Side-chain replacements in a minibinder against a DUF4352 domain-containing protein

The target was a DUF4352 domain-containing protein from uncultured Acetatifactor sp., with the sequence: MKIPRSYEEPQEETKDKYHVGDTWENKTLRMTYTSCYEFTEYNQYNAPADGNKIICAEFEFENIGSSDTTVMYTDFHGYADGYEVNQSYAPDGTGMDFSVKMSAGRKGTGKVAFEVPEGAQEIEIEFSPNFWTSENVIFVYE

The starting minibinder had the sequence: QTYEEITAEKAQKFAKLAEKIKNHAIRYEILKEAAETDGDAEGFARSAKRKLDLMLLKLSEEMSSYIEVAEANQ

Folding the sequences together gives this model.
């Protein structure tokens, strides 16, 4: 009788995480994470609370399905060290409030922003491509 | 997946959307009041209103989709 000596690599319950430059797709939507950065050009009306900062992420979208699809900033959720954070109103008036309706084969772009603690170590942006399913995609800030 | 599990998942998603709507409504009211005395706040109030309107549209669209699915399954 042989005694196995192999160490099985743990089959983790991790989801793939996406970094700037990465592309994700499902059957109907292709999505490229194009940039992320800290937004600092705010004023008194869109400044973060003391101890917080504003982070932004930018995406390109393509409808690779056969029917209309819409991507809105409300499809995104931000997390800092596992806690959900609020979307930021900054940069208001610069195109942050997107709603992109795409017929088959069309493309669009969007930006999202979140207010996070300055000391946050793990900042993630979750995208929910379908309100009716539990499918999600994790984009790493930085 | 049972009907009860699907219903619970949808309720959670609606609750998250409603919380976002509430937060944006509060911000809109603050900015609208500020704009009464500071013209620099007017653009931010308009942007907050547009975001609020988009979230309300999202809620309306998702509720309509839910009702259609529920009617088809009765």
């Amino acid at each position: 009788m042989k005694i196995p000596r192999s160490y099985e690599e743990p089959q983790e319950e991790t989801k793939d995480k996406y970094h700037v430059g990465d592309t994700w797709e499902n059957k109907t939507l292709r999505m490229t994470y194009t940039s992320c950065y800290e937004f600092t050009e705010y004023n008194q009306y869109n400044a973060p609370a003391d101890g917080n900062k504003i982070i932004c992420a930018e995406f390109e979208f393509e409808n690779i399905g056969s029917s209309d699809t819409t991507v809105m900033y409300t499809d995104f959720h931000g997390y800092a060290d596992g806690y959900e954070v609020n979307q930021s109103y900054a940069p208001d008036g610069t195109g942050m409030d997107f709603s992109v309706k795409m017929s088959a084969g069309r493309k669009g772009t969007g930006k999202v922003a979140f207010e996070v603690p300055e000391g946050a170590q793990e900042i993630e942006i979750e995208f929910s491509p379908n309100f009716w399913t539990s499918e999600n995609v994790i984009f790493v800030y930085e | 997946q049972t009907y009860e599990e699907i219903t619970a998942e949808k309720a959670q998603k609606f609750a998250k959307l409603a919380e976002k709507i509430k937060n944006h409504a509060i911000r809109y009211e603050i900015l609208k009041e500020a704009a009464e005395t500071d013209g620099d706040a007017e653009g931010f109030a308009r942007s907050a209103k547009r975001k609020l309107d988009l979230m309300l549209l999202k809620l309306s669209e998702e509720m309509s989709s839910y009702i259609e699915v529920a009617e088809a399954n009765q």

None of these binders was made or assayed; every structure and outcome is a computed prediction.

In the first round, Phe44→Leu together with Leu54→Met, both in the binder's second helix, produced weaker predicted binding. Phe44 had rested against the target's Asn43, Tyr45, Asn46 and Asp92, while Leu54 only grazed its Met72, Asp97 and Ser99. The variant could not be placed reliably, so I could not blame either replacement alone. The start remained the best design so far.

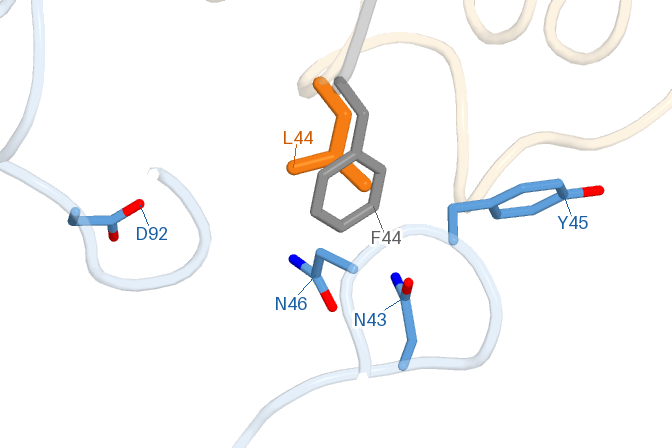
Phe44→Leu, with the old side chain in gray, the new one in orange, and the target's Asn43, Tyr45, Asn46 and Asp92 in blue. Throughout, dashed lines are the polar contacts of just the one model drawn; a bond that most other predictions lack is treated as absent in the text.

When Asp40→Ile was modeled at the beginning of the second helix, the complex was essentially unaffected. The aspartate had hardly reached the target's Tyr45, and isoleucine settled against it. A hydrocarbon side chain suits an aromatic neighbor, but the added contact brought no clear benefit, and the replacement was not kept.

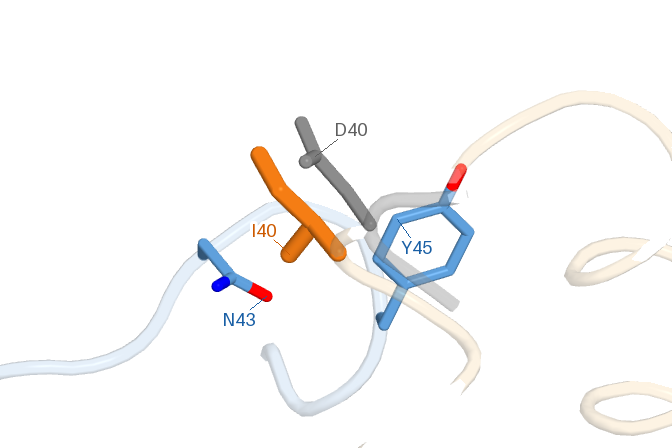
Asp40→Ile beside the target's Asn43 and Tyr45.

I'd call the next pair, Ser47→His and Tyr66→Ser in the second helix, neutral for predicted binding. Ser47 had touched the target's Asp92; histidine instead lay against its Gly93 and hydrogen-bonded to that backbone. Ser66 still met the target's Trp132, as tyrosine had, while the binder's Lys51 lost its salt bridge to Asp92. Gains and losses may have canceled, and neither replacement went forward.

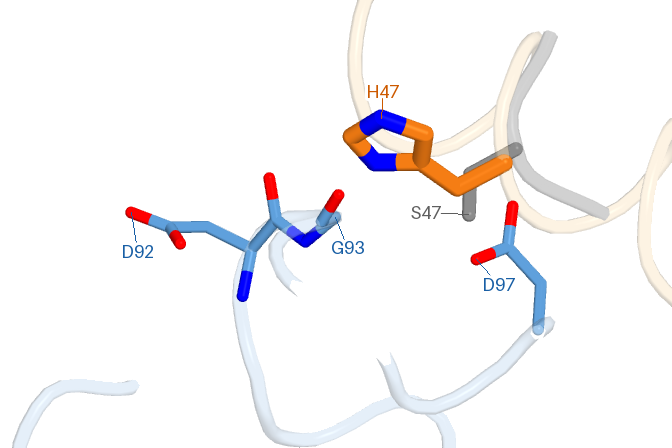
Ser47→His near the target's Asp92, Gly93 and Asp97.

According to the structural model, Arg27→Trp in the first helix with Leu54→Tyr in the second decreased binding. Arg27 had hydrogen-bonded to the backbone of the target's Tyr45 and leaned on its Tyr89, and Leu54 had sat just within reach of its Met72. The bulky rings may have been hard to accommodate, but no dependable pose emerged to show it. Both were dropped.

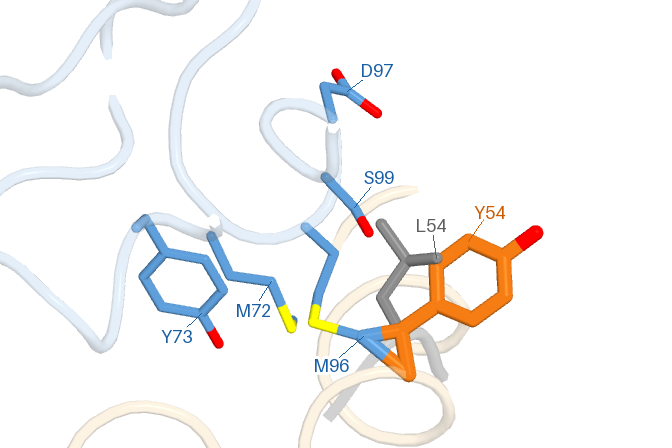
Leu54→Tyr among the target's Met72, Tyr73, Met96, Asp97 and Ser99.

With Arg27→Ser alone, affinity was expected to stay put. Serine gave up the arginine's hold on the target's Tyr45 and Tyr89, and the binder also lost packing from Phe44 to target Asn46 and from Ser47 to target Asp92. Its Lys20, however, gained packing on the target's Thr74 and a hydrogen bond to Gln87, which perhaps compensated. Arginine stayed, although its contacts looked dispensable.

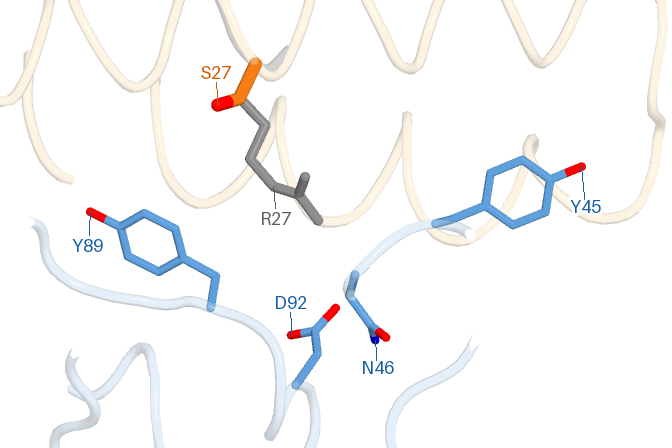
Arg27→Ser with the target's Tyr45, Asn46, Tyr89 and Asp92.

What Glu62→Met produced, late in the second helix, was much the same predicted binding. Methionine preserved the packing on the target's Phe131 but lost the hydrogen bond to its Trp132, and the binder's Ser47 slipped off target Asp92. That hydrogen bond seemed to be worth little. The start was still the best design so far.

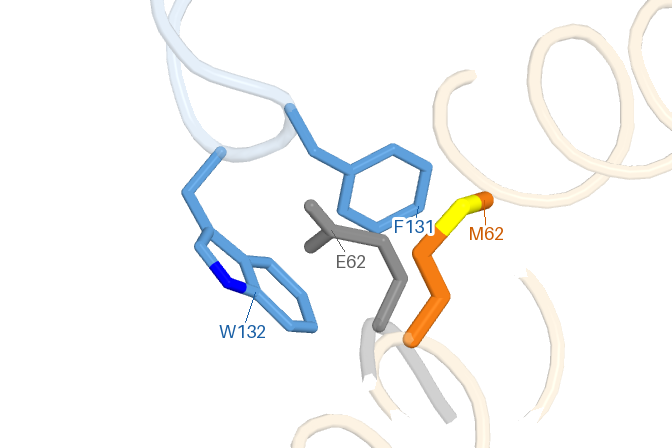
Glu62→Met next to the target's Phe131 and Trp132.

When Leu52→Asp was modeled in the middle of the second helix, the complex was destabilized. Leucine had only brushed the target's Tyr73, so lost contact hardly explained the result, and the variant had no trustworthy pose. Aspartate is a poor helix former and costly to bury, so I suspected damage to the binder's own fold. Leucine was retained.

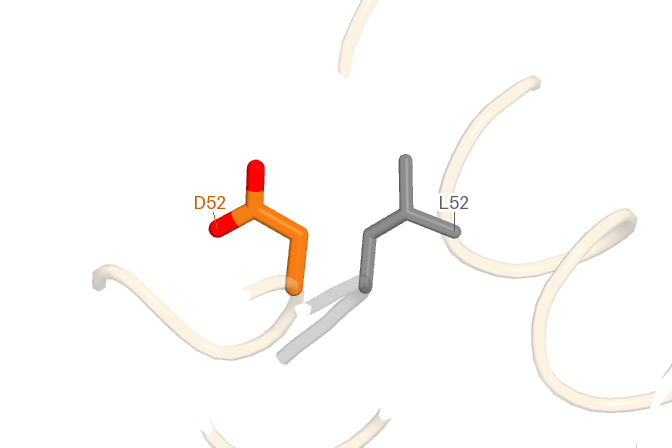
Leu52→Asp, with no target residue close enough to be drawn.

I'd count Ala41→Phe, early in the second helix, as a loss for predicted binding. The alanine's methyl group had sat directly against the target's Tyr45. With phenylalanine the binder found no convincing placement, plausibly because a whole ring could not fit in that space, and the replacement was discarded.

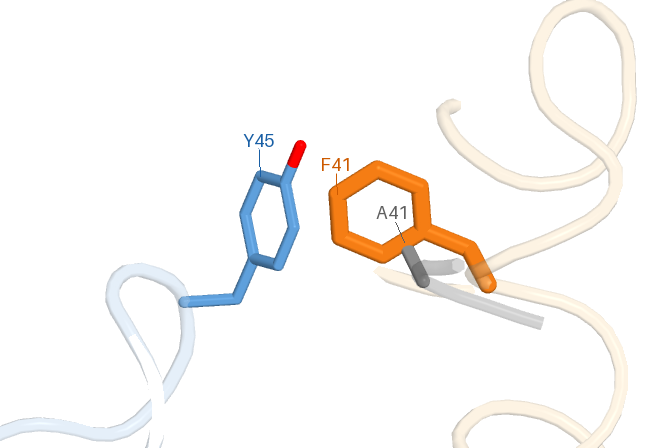
Ala41→Phe beside the target's Tyr45.

According to the model, Arg27→Ile decreased binding sharply and was rejected. No reliable pose showed what became of the arginine's contacts with the target's Tyr45 and Tyr89. Since serine had surrendered those harmlessly, the likelier trouble was isoleucine itself, whose branched, nonpolar bulk may have fitted this spot badly.

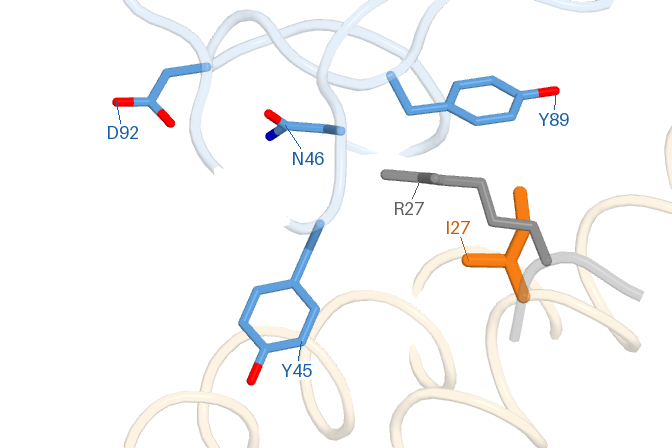
Arg27→Ile with the target's Tyr45, Asn46, Tyr89 and Asp92.

With Lys58→Met in the second helix, affinity was predicted to fall. Lysine had laid its chain along the target's Met72 and formed a salt bridge with its Asp75. Methionine offers similar length without the charge, which pointed to the salt bridge as the loss, though the pose was too uncertain to confirm that. Lysine stayed.

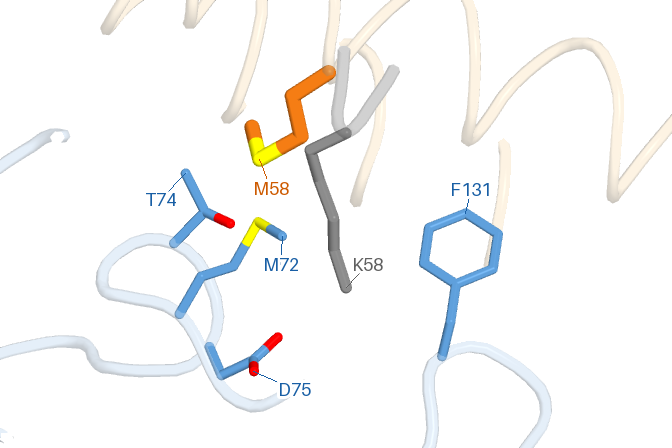
Lys58→Met near the target's Met72, Thr74, Asp75 and Phe131.

Ser65→Trp, toward the end of the second helix, produced essentially unaltered binding in the prediction. Serine and tryptophan both contacted the target's Trp132, and the binder's Ser47 again lost touch with target Asp92. There was apparently room for a large ring but no reward for it, so it was not adopted.

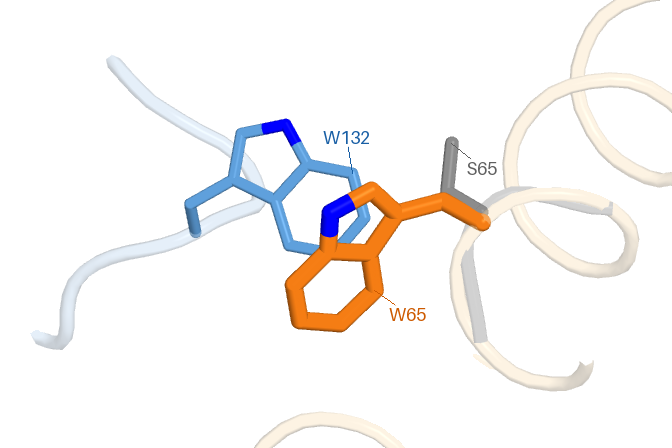
Ser65→Trp beside the target's Trp132, with the old binder laid onto the new pose.

When Ser47→Gln was modeled, the complex was about as stable as before. Glutamine kept the serine's contact with the target's Asp92 and was long enough to hydrogen-bond to the backbone of its Gly93. Such a bond may do little more than replace one to water, and serine was kept.

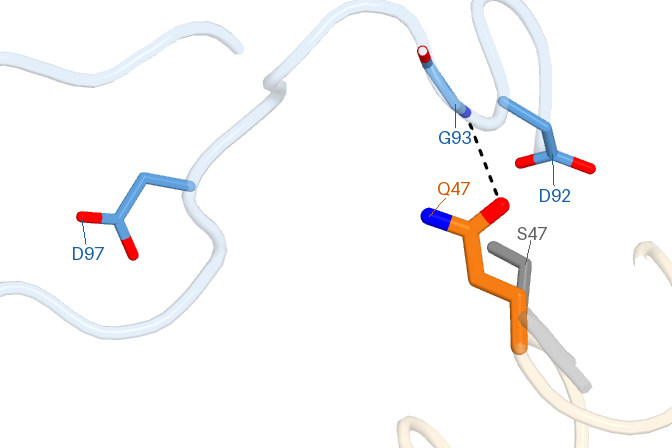
Ser47→Gln near the target's Asp92, Gly93 and Asp97.

I'd call Lys58→Arg neutral for modeled binding. Arginine reproduced both the packing on the target's Met72 and the salt bridge with its Asp75. Set beside the methionine round, this suggested that positive charge mattered more here than the group carrying it. The start remained the best design so far.

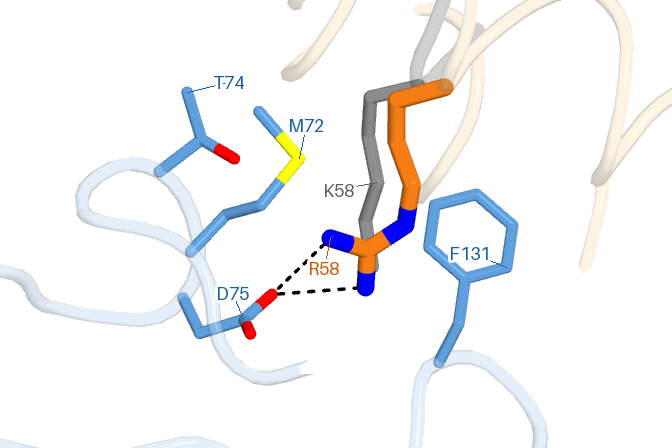
Lys58→Arg near the target's Met72, Thr74, Asp75 and Phe131.

According to the structural model, Glu62→Arg increased binding. Glutamate had touched the target's Phe131 and hydrogen-bonded to its Trp132; arginine lay against both rings and took over the salt bridge to target Asp75 from the binder's Lys58. Elsewhere, the binder's Lys16 and Lys20 gained packing on the target's His77 and Thr74, respectively, while its Ser47 left target Asp92. Because merely removing the negative charge with methionine had not helped, I inferred that a long cation suited this acidic and aromatic patch. This became the best design so far.

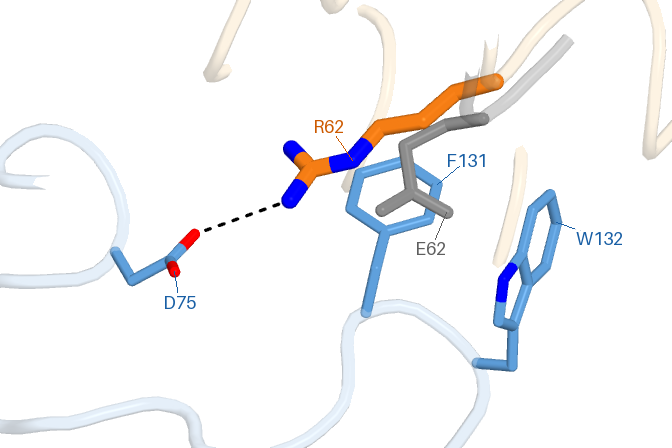
Glu62→Arg with the target's Asp75, Phe131 and Trp132.

On that Arg62 background, Phe44→Lys with Ser65→Leu produced far weaker predicted binding. Phe44 had been resting on the target's Asn43 and Tyr45, and Ser65 on its Trp132, but the variant could not be positioned with confidence. Binder position 65 had already tolerated tryptophan, so I suspected the charge at 44, although this round did not separate the two. Neither was kept.

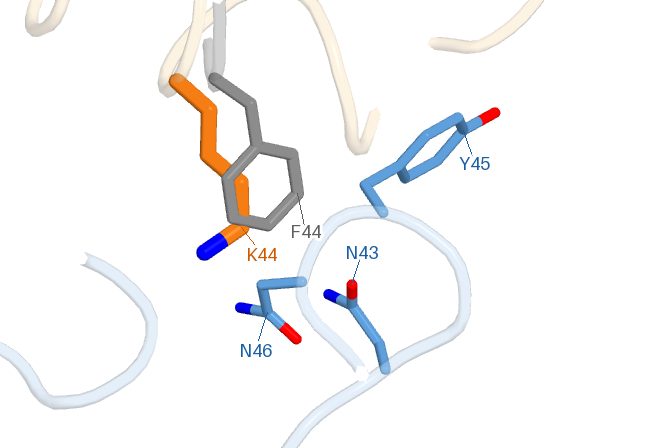
Phe44→Lys beside the target's Asn43, Tyr45 and Asn46.

When Arg27→Met was modeled, the complex was destabilized. Methionine lay on the target's Tyr89 just as arginine did in this background. The binder's Ala34 gained contact with target Tyr45, while its Lys13 lost a hydrogen bond to the backbone of target Asn130. These shifts did not clearly explain the result, though a hydrophobic residue had again fared poorly here. Arginine stayed.

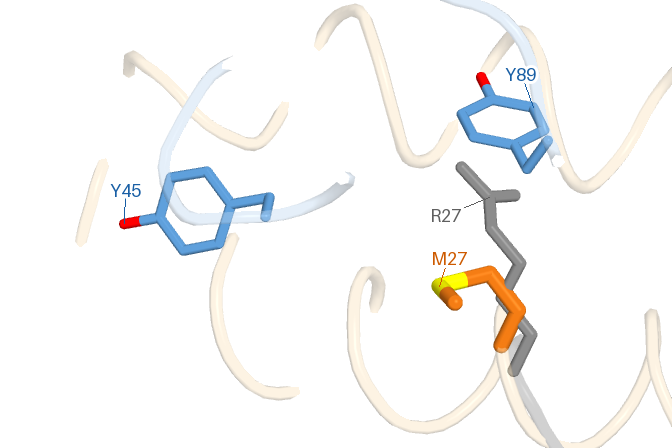
Arg27→Met with the target's Tyr45 and Tyr89.

I'd put Lys20→Ser, in the first helix, down as a loss for predicted binding. Lysine had packed against the target's Thr74 and hydrogen-bonded to its His77 and to the backbone of its Thr74 and Phe76. Serine, presumably too short, made no lasting contact, and the binder's Lys16 also let go of the target's His77 and Tyr79. The replacement was dropped.

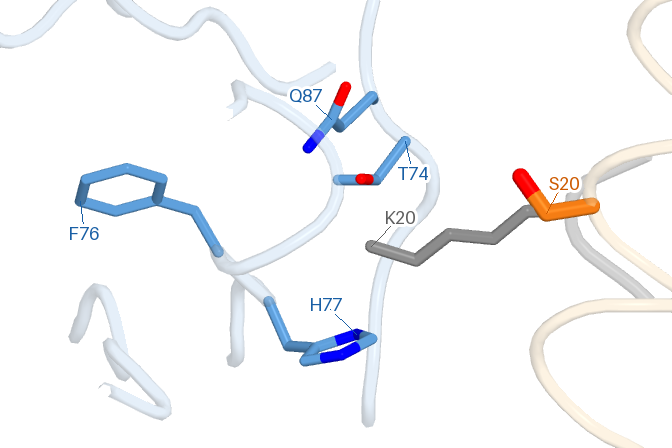
Lys20→Ser near the target's Thr74, Phe76, His77 and Gln87.

With Thr7→Met and Phe44→Val together, affinity was expected to increase. Early in the first helix, methionine reached the target's Trp132, where threonine had made no consistent contact. Valine left the target's Asn43, kept its Tyr45, added its Asn46 and Tyr89, and hydrogen-bonded through the binder backbone to target Asp92. The binder's Lys10 gained packing and a hydrogen bond at target Phe131, and its Ala34 met Tyr45, while its Lys13 lost hydrogen bonds to the target backbone. A smaller residue at 44 and a longer one at 7 may have let the helices reseat, but the credit could not be divided. Both were carried forward with Arg62.

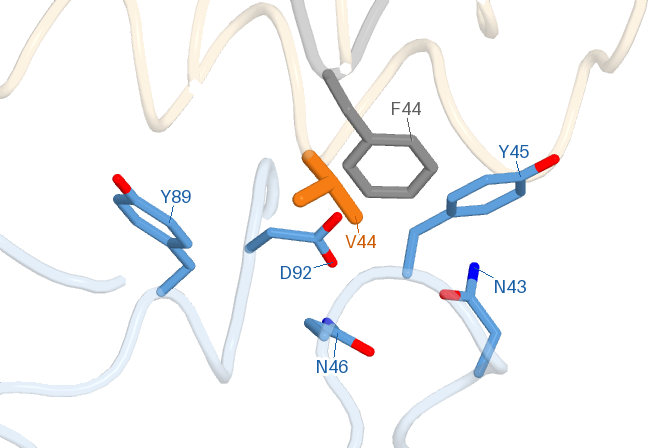
Phe44→Val among the target's Asn43, Tyr45, Asn46, Tyr89 and Asp92.

What Leu57→His in the second helix produced was tighter predicted binding. Leucine had packed against the target's Met72, which histidine only skimmed, so the local contact did not explain the gain. Farther off, the binder's Tyr3 met target Ile3, its Gly43 formed a backbone-to-backbone hydrogen bond with target Asp92, and its Arg46 settled on that same aspartate. The binder may have shifted as a whole. Histidine was kept.

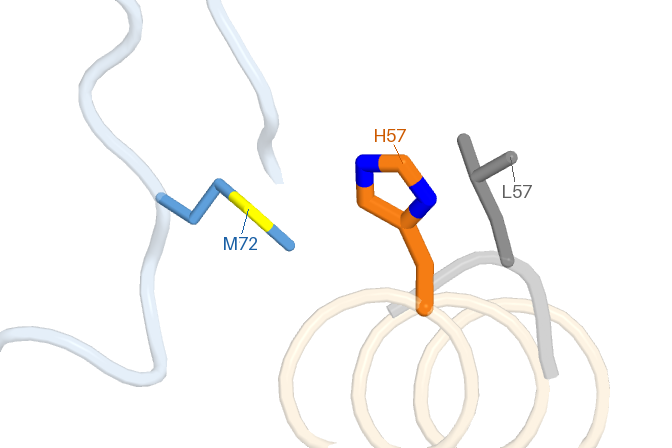
Leu57→His beside the target's Met72.

The best design overall carried Thr7→Met, Phe44→Val, Leu57→His and Glu62→Arg, and was predicted to bind far better than the start, with a confidently modeled interface. Its sequence was: QTYEEIMAEKAQKFAKLAEKIKNHAIRYEILKEAAETDGDAEGVARSAKRKLDLMLHKLSERMSSYIEVAEANQ

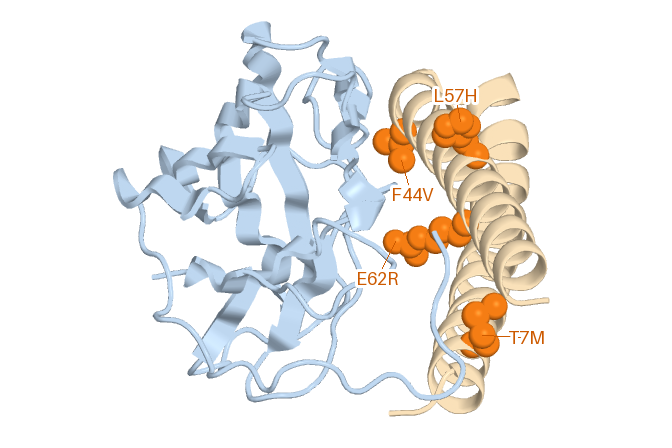
The whole final complex, with the target in pale blue, the binder in pale orange, and side chains that differ from the start as orange spheres.

Taken together, the predictions favored a binder that covered the target's aromatic residues and met its acidic ones with long cations. The target's Phe131 and Trp132 were enclosed by binder residues including Met7, Lys10, Phe14, Arg62 and Tyr66. Its Tyr45 lay against the binder's Leu31, Ala34, Asp38, Ala41 and Val44. Alanine was preferred to a ring at 41, whereas valine at 44 and methionine at 7 were supported only as a pair. In between, the binder's Lys51, Leu54 and Met55 covered target Tyr73, and histidine was preferred to leucine at binder position 57.

The models also favored positive side chains at binder positions 20, 58 and 62, although the partners shifted. In the final complex the binder's Lys20 paired with target Glu84, its Lys58 again held target Asp75, and its Arg62 retained only the packing on Phe131. The binder's Arg46 and Arg50 added salt bridges to the target's Asp92 and Asp97.

On the binder, the predictions argued against hydrophobic residues at 27, aspartate at 52, shortening Lys20 and neutralizing Lys58, and, less certainly because they came in pairs, against leucine or lysine at 44 and methionine or tyrosine at 54. Larger side chains at 40, 47 and 65 were tolerated but brought no predicted gain.